# Fitting a two-helix binder to a DUF6869 protein

A loop-side tryptophan, nearly adjacent to a tyrosine, is the landmark of this site on the DUF6869 domain-containing protein from Saezia sanguinis. The structures and outcomes described here come from a structural model, so they are plausible predictions that no experiment has checked.

The target sequence, possibly one domain of the protein: MLLISGIDPSNIGPSEISRIAKAWIERYEKINLDDEKPMILPADTNPWGDAAMFDLVNYFPGKAFLVIDEVLLQTDHEAVLCNLAAGPLESLLAKYGEAVMPQIEYRAKNSGKFRGLFSWMYQVTSDELWEQIVALVNIDR

The starting 65-residue minibinder: MKKEIIKEAKKLIKEEISRLEKQIEEGKKKGGKGSPEEKKRNKIKLLIKIRIIKIYKQILKEFIK

Co-folded model of the target and the binder:
């Protein structure tokens, strides 16, 4: 299987999803959003969490959404959530378009926190699809 | 890791980097509009994408050989 993270694709269950989410959070929770030089990365940080998320976005988008769910469950940290939205969530929309709309619709209807992620995204979809997303995000309550 | 897996991974990462670079250019064109809060958000969005590009370059260097 084509996984650069080394994850066994036949064994991506709840514990693996939680492990990926934790590793991803650890990469992003130390970021200062006001830092004008964001390209200075800690030299000793391990990018495994980013590699794992990349694998899921490219090959198992349903599992990528489960990791997104887990990140939202584990933290309210703004820097983590901004990077979650502008990174993997945006990539899912850009790569899959209409194919991931059921996943987005379900979550947007049931989570204000998930709806909030879209404020950090650029439009990466057709105008028609983006209008559907905007309507979902502006659900009052 | 087999050569085919490495080749596909490199292709996918380079495509994603290209997509992010295009969004950075589009974001720069729109960056002077809106309320002070909207301007701050756009700056943060651009910095996030720059960081993600560096992370993907790190992956190419360290995970894909």
């Amino acid at each position: 299987m084509l996984l650069i993270s080394g994850i066994d694709p036949s064994n991506i269950g709840p514990s693996e999803i939680s492990r990926i989410a934790k590793a991803w959070i650890e990469r992003y929770e130390k970021i200062n959003l006001d830092d004008e030089k964001p390209m200075i990365l800690p030299a000793d940080t391990n990018p495994w969490g980013d590699a794992a998320m990349f694998d899921l976005v490219n090959y198992f988008p349903g599992k990528a959404f489960l990791v997104i769910d887990e990140v939202l469950l584990q933290t309210d940290h703004e820097a983590v959530l901004c990077n979650l939205a502008a990174g993997p969530l945006e990539s899912l929309l850009a790569k899959y378009g209409e194919a991931v709309m059921p996943q987005i619709e379900y979550r947007a209807k049931n989570s204000g926190k998930f709806r909030g992620l879209f404020s950090w995204m650029y439009q990466v979809t057709s105008d028609e699809l983006w209008e559907q997303i905007v309507a979902l995000v502006n659900i009052d309550r | 890791m087999k050569k085919e897996i490495i080749k596909e991974a490199k292709k996918l990462i380079k495509e994603e980097i290209s997509r992010l670079e295009k969004q950075i250019e589009e974001g720069k064109k729109k960056g002077g509009k809106g309320s002070p809060e909207e301007k701050k958000r756009n700056k943060i969005k651009l910095l996030i994408k720059i960081r993600i590009i560096k992370i993907y370059k790190q992956i190419l260097k360290e995970f894909i050989k």

Each variant is built on the best design so far, called the reference, and compared with it.

## 1. Position 54

What happens on reversing a charge, with binder lysine 54 to glutamate? The substitution is predicted to be tolerated, and the reference stays. The lysine only grazes target Met39 and the glutamate makes no lasting contact, so little seems to be at stake.

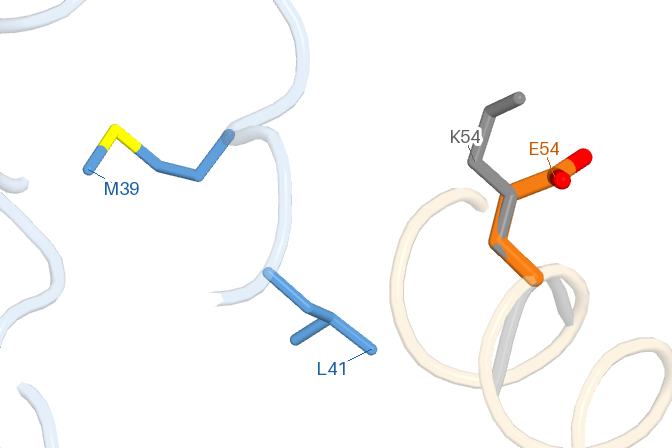
Lysine 54 to glutamate near Met39 and Leu41, with the old side chain gray, the new one orange and target residues blue. Each close-up shows one of several predicted models, with close polar atoms joined by dashes; some don't hold up in repeat predictions, and the text doesn't count them.

## 2. Position 41

How does the binder fare with arginine 41 to glycine? Computed binding goes down. Arginine hydrogen-bonds to target Ser119 and lies against Trp120, while glycine reaches neither. Losing a side chain that covers the tryptophan is a likely cause, though glycine can also loosen a helix.

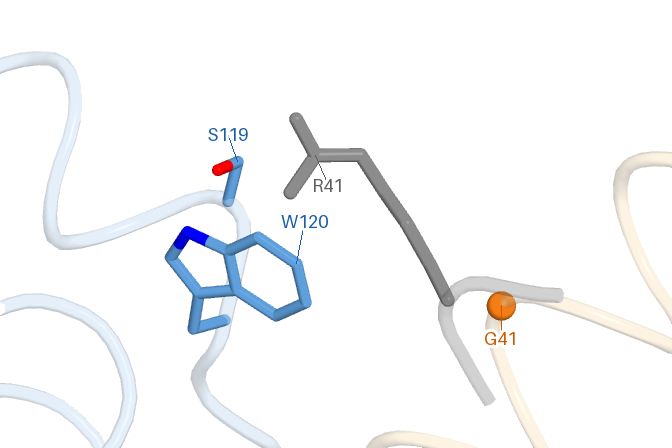
Arginine 41 to glycine beside target Ser119 and Trp120.

## 3. Positions 12 and 43

What about leucine 12 to lysine with lysine 43 to phenylalanine? The pair is predicted to be damaging. Lys12 keeps leucine's contacts with target Phe54, Asn58 and Tyr59, but brings a positive charge near target Lys95. Phe43 gives up a salt bridge to target Glu36. Either could be responsible.

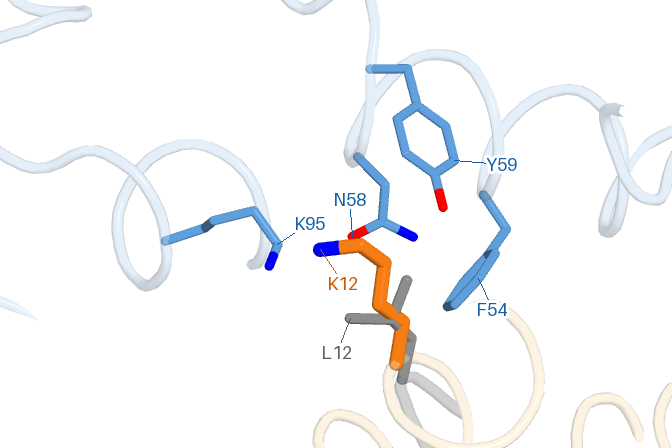
Leucine 12 to lysine among target Phe54, Asn58, Tyr59 and Lys95.

## 4. Position 42

Does asparagine 42 to glutamate make a difference? It is expected to enhance affinity, and this variant becomes the reference. Both residues hydrogen-bond to target Tyr122, but glutamate also rests against it. Its extra carbon probably allows a closer fit while keeping a polar tip.

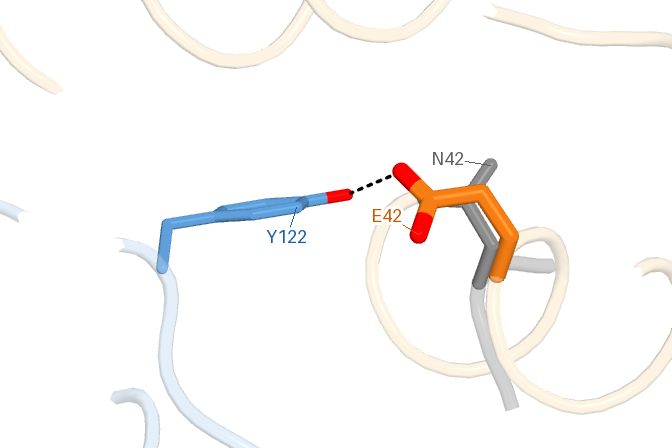
Asparagine 42 to glutamate beside target Tyr122.

## 5. Position 50

What follows from isoleucine 50 to glycine? Computed binding holds level, so the reference is unchanged. Contact with target Pro38 disappears along with the side chain, suggesting that it contributes little.

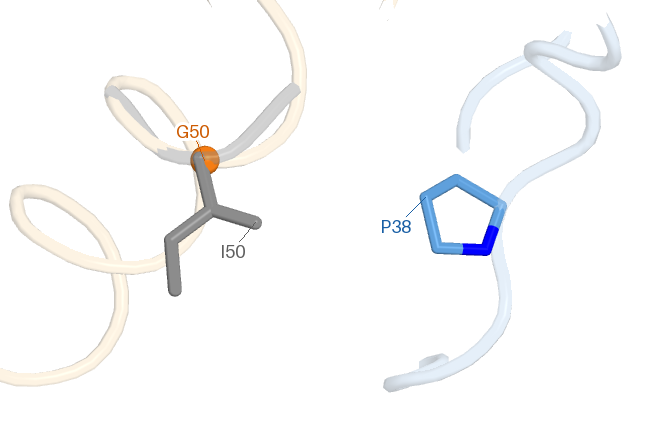
Isoleucine 50 to glycine near target Pro38.

## 6. Positions 8 and 54

How does glutamate 8 to proline combine with lysine 54 to arginine? The predicted effect is negative. Position 8 skims target Tyr59 either way, while Arg54 settles against target Pro38 and Ile40, more contact than lysine makes. These contacts do not explain the decline. Proline may disturb the first helix, but it is not tested alone.

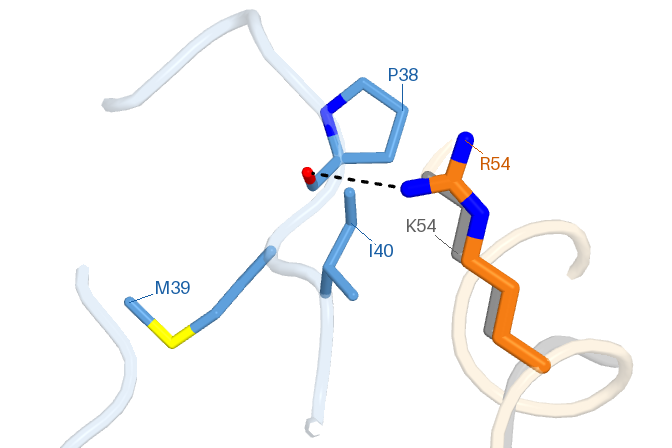
Lysine 54 to arginine near target Pro38, Met39 and Ile40.

## 7. Position 52

Does isoleucine 52 to threonine matter? It is expected to reduce affinity. Isoleucine brushes target Asn83, Ala86 and Gly87, whereas the shorter threonine has no stable contact. Binder Lys43 and Leu47 also slip away from target Glu36. Reduced reach may play a part, though the original contacts are faint.

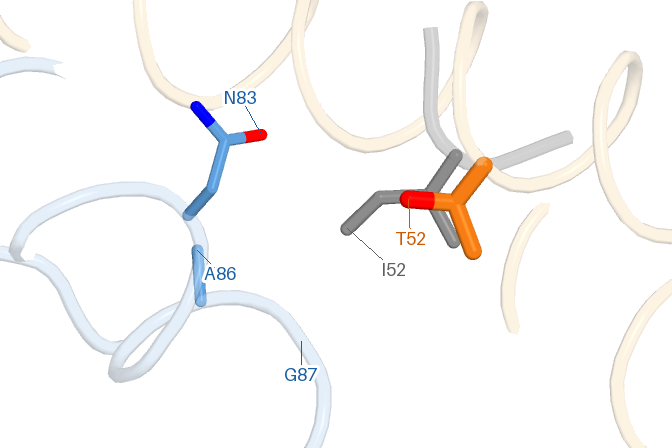
Isoleucine 52 to threonine facing target Asn83, Ala86 and Gly87.

## 8. Positions 52 and 58

And isoleucine 52 to glutamine, together with glutamine 58 to asparagine? This variant is predicted to be tolerated and does not displace the reference. Gln52 still just reaches target Gly87, so polarity alone seems not to explain threonine's result. Asn58 loses glutamine's hydrogen bonds to target Arg27 and the Thr45 backbone, with no evident net cost.

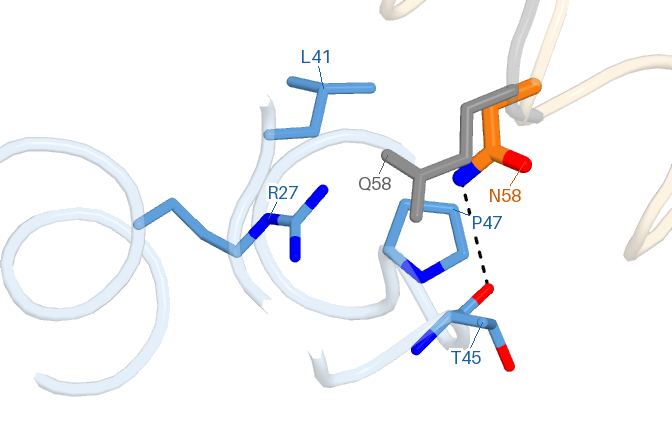
Glutamine 58 to asparagine near target Arg27, Leu41, Thr45 and Pro47.

## 9. Position 51

What does arginine 51 to asparagine do? The predicted effect is neutral, and arginine stays. Contact with target Ile31 gives way to contact with Met39, apparently an even exchange in this reference.

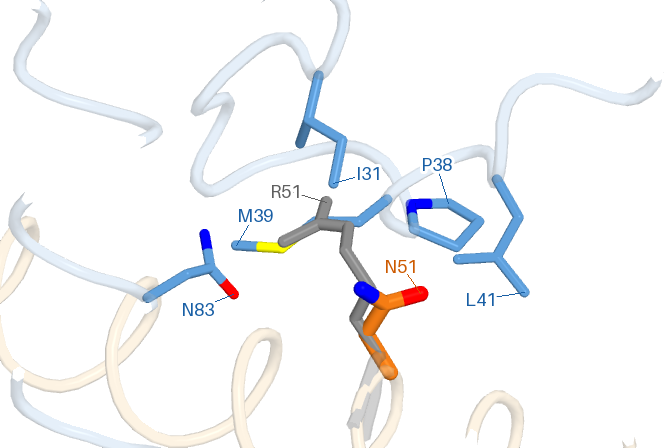
Arginine 51 to asparagine near target Ile31, Pro38, Met39, Leu41 and Asn83.

## 10. Positions 45 and 46

What comes of lysine 45 to tyrosine plus leucine 46 to alanine? Computed binding goes down. Tyr45 still lies against target Trp120 and Tyr122 but lacks lysine's hydrogen bond to the Ser119 backbone. Ala46 loses a slight touch on Tyr122, and binder Lys40 loses its salt bridge to target Asp34. The blame cannot be divided between the substitutions.

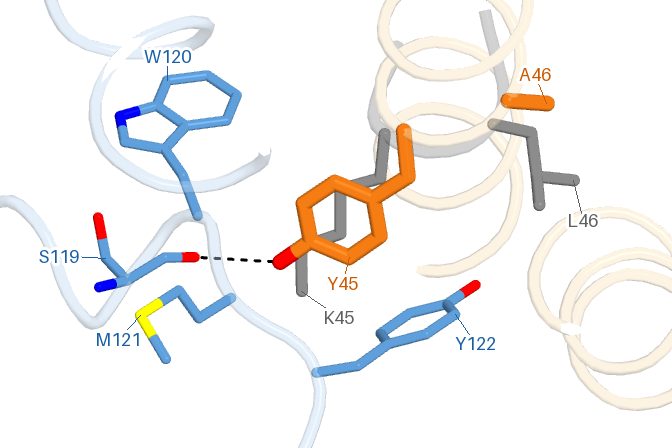
Lysine 45 to tyrosine and leucine 46 to alanine beside target Ser119, Trp120, Met121 and Tyr122.

## 11. Positions 13 and 42

Now consider isoleucine 13 to methionine with glutamate 42 to methionine: what changes? The combination is predicted to be damaging. Met13 maintains contact with target Phe54, but Met42 loses the hydrogen bond to target Tyr122 and hardly meets it. That fits a preference for a polar tip at 42, without proving it.

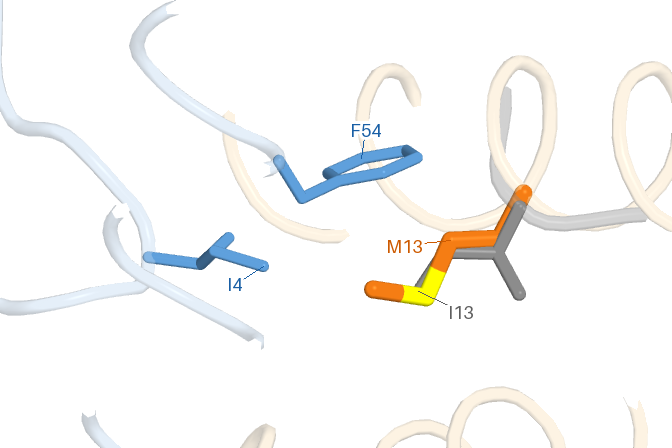
Isoleucine 13 to methionine near target Ile4 and Phe54.

## 12. Positions 9 and 55

How do alanine 9 to asparagine and isoleucine 55 to threonine fare? Together they are predicted to be advantageous, and both enter the reference. Where alanine only grazes the target, Asn9 rests against its Ile4 and hydrogen-bonds to its Tyr59 and Leu2 backbone. Thr55 leaves target Tyr28, stays against Asp50 and hydrogen-bonds to Arg27, which binder Gln58 releases. Both put polar groups beside polar partners, so either may help.

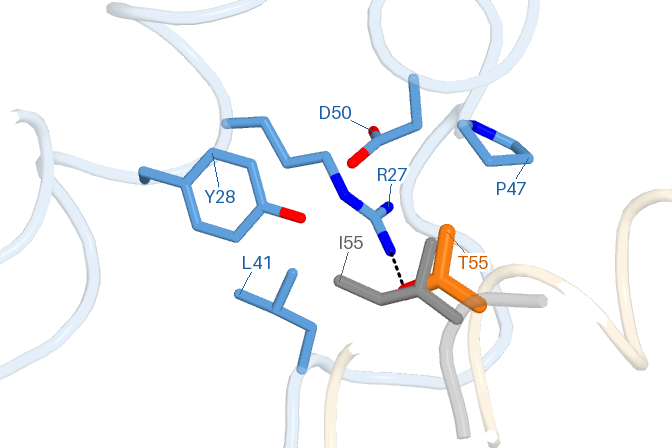
Isoleucine 55 to threonine among target Arg27, Tyr28, Leu41, Pro47 and Asp50.

## 13. Positions 16 and 47

What of glutamate 16 to methionine alongside leucine 47 to glutamate? Computed binding goes up, and both are carried forward. Met16 gives up a hydrogen bond to target Ser91 but stays against Phe54, whose ring may suit a nonpolar neighbour better. Glu47 keeps contact with target Met39 and leaves Pro38. Meanwhile binder Asn9 gains contact with target Phe54 and loses its bond to Leu2. Neither substitution can be credited alone.

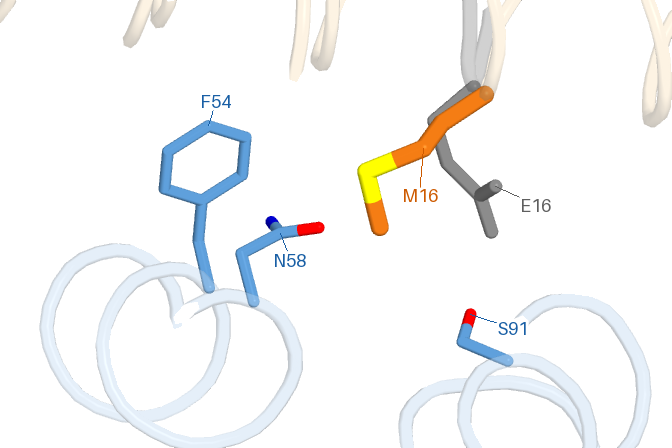
Glutamate 16 to methionine near target Phe54, Asn58 and Ser91.

## 14. Positions 13 and 51

What results from isoleucine 13 to phenylalanine with arginine 51 to leucine? The pair is expected to reduce affinity. Phe13 adds target Ile4 to its contact with Phe54. In this reference, Arg51 hydrogen-bonds to target Tyr28 and Asn83 despite the like charge of nearby Arg27. Leucine keeps contact with Tyr28 and Leu41 but loses those bonds and Met39. That may be costly, although asparagine is tolerated in an earlier setting and the bulkier Phe13 could also be responsible.

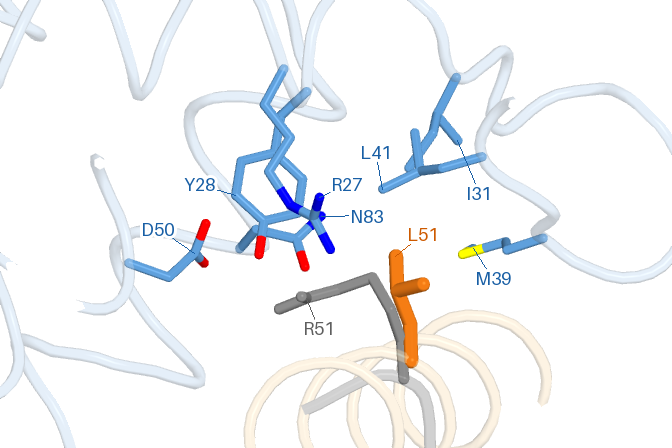
Arginine 51 to leucine among target Arg27, Tyr28, Met39, Leu41 and Asn83.

## 15. Positions 27 and 41

How does the binder respond to glycine 27 to serine and arginine 41 to phenylalanine? Computed binding is about the same, and neither is kept. Position 27 skims target Tyr122 in both forms. Phe41 loses the hydrogen bond to target Ser119 yet lies against it and Trp120. Set beside the glycine variant, this suggests that covering the tryptophan matters more than the bond.

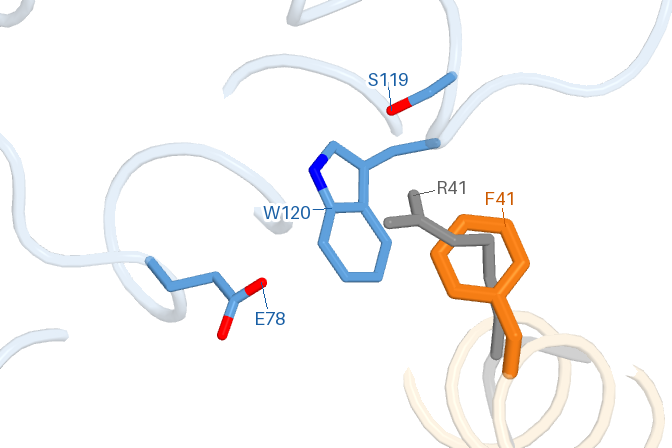
Arginine 41 to phenylalanine near target Glu78, Ser119 and Trp120.

## 16. Positions 5 and 64

What about isoleucine 5 to threonine with isoleucine 64 to leucine? The predicted effect is negative. Position 5 shifts its faint contact from target Met1 to Leu2, and position 64 stays against target Ile4. Elsewhere, binder Phe63 loses target Ile4, and binder Arg19 loses its hydrogen bond to target Ser91. The local contacts offer no clear explanation.

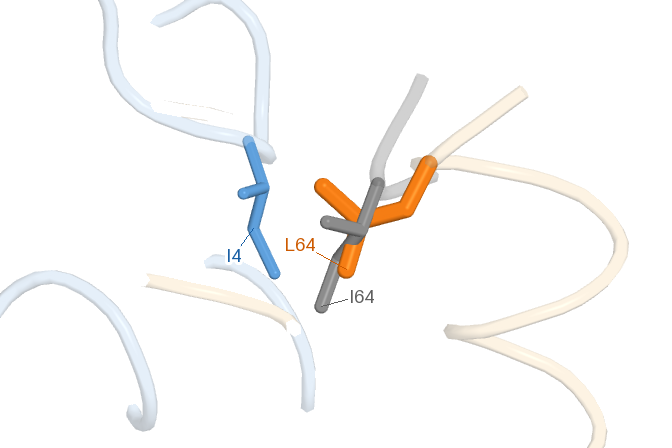
Isoleucine 64 to leucine beside target Ile4.

## 17. Position 46

Does leucine 46 to valine change anything? It is predicted to be tolerated, leaving the reference in place. Both side chains only brush target Tyr122, so shortening this one probably costs little.

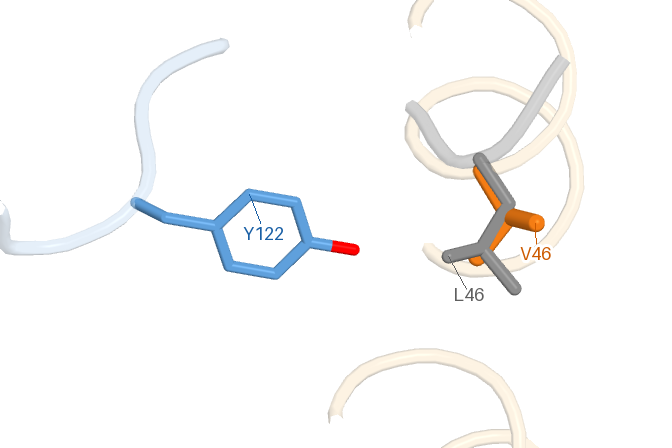
Leucine 46 to valine near target Tyr122.

## What the target asks of a binder

The best design is variant 13, whose computed binding is far better than the start's, with a confidently predicted interface. It carries Asn9, Met16, Glu42, Glu47 and Thr55.

Its sequence: MKKEIIKENKKLIKEMISRLEKQIEEGKKKGGKGSPEEKKREKIKLEIKIRIIKTYKQILKEFIK

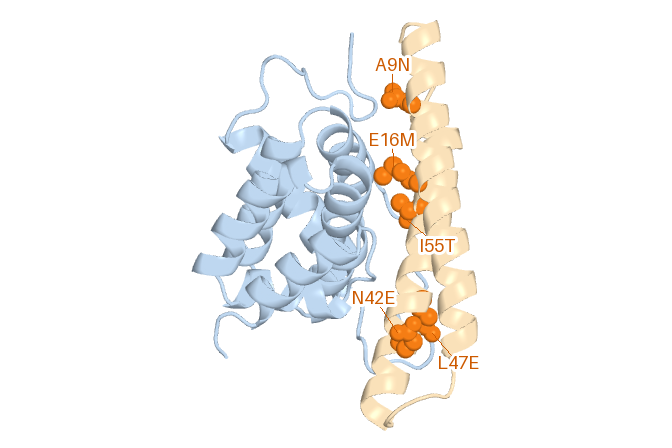
The final complex, with the target pale blue, the binder pale orange and side chains that differ from the start as orange spheres.

Around target Trp120 and Tyr122, the predictions favor substantial side chains at binder positions 41, 44 and 45, and glutamate at 42, the only gain traced to a single substitution. Around target Phe54, they favor nonpolar Leu12, Ile13 and Met16, with Asn9 bonding to target Tyr59. Near target Arg27, they favor a small hydroxyl side chain at 55, though the support for 9, 16, 47 and 55 comes from paired substitutions.

The modelled interface also rests on salt bridges from binder Arg19 and Lys49 to target Glu90 and from binder Lys40 to target Asp34, on binder Arg51's hydrogen bonds, and on nonpolar contacts from binder Ile48, Ile59 and Phe63. Positions 46, 50 and 54 appear more forgiving.

The predictions argue against glycine at 41 and threonine at 52. More tentatively, they disfavor proline in the first helix, a positive charge at 12 near target Lys95, and nonpolar replacements that remove hydrogen bonds at 42 or 51.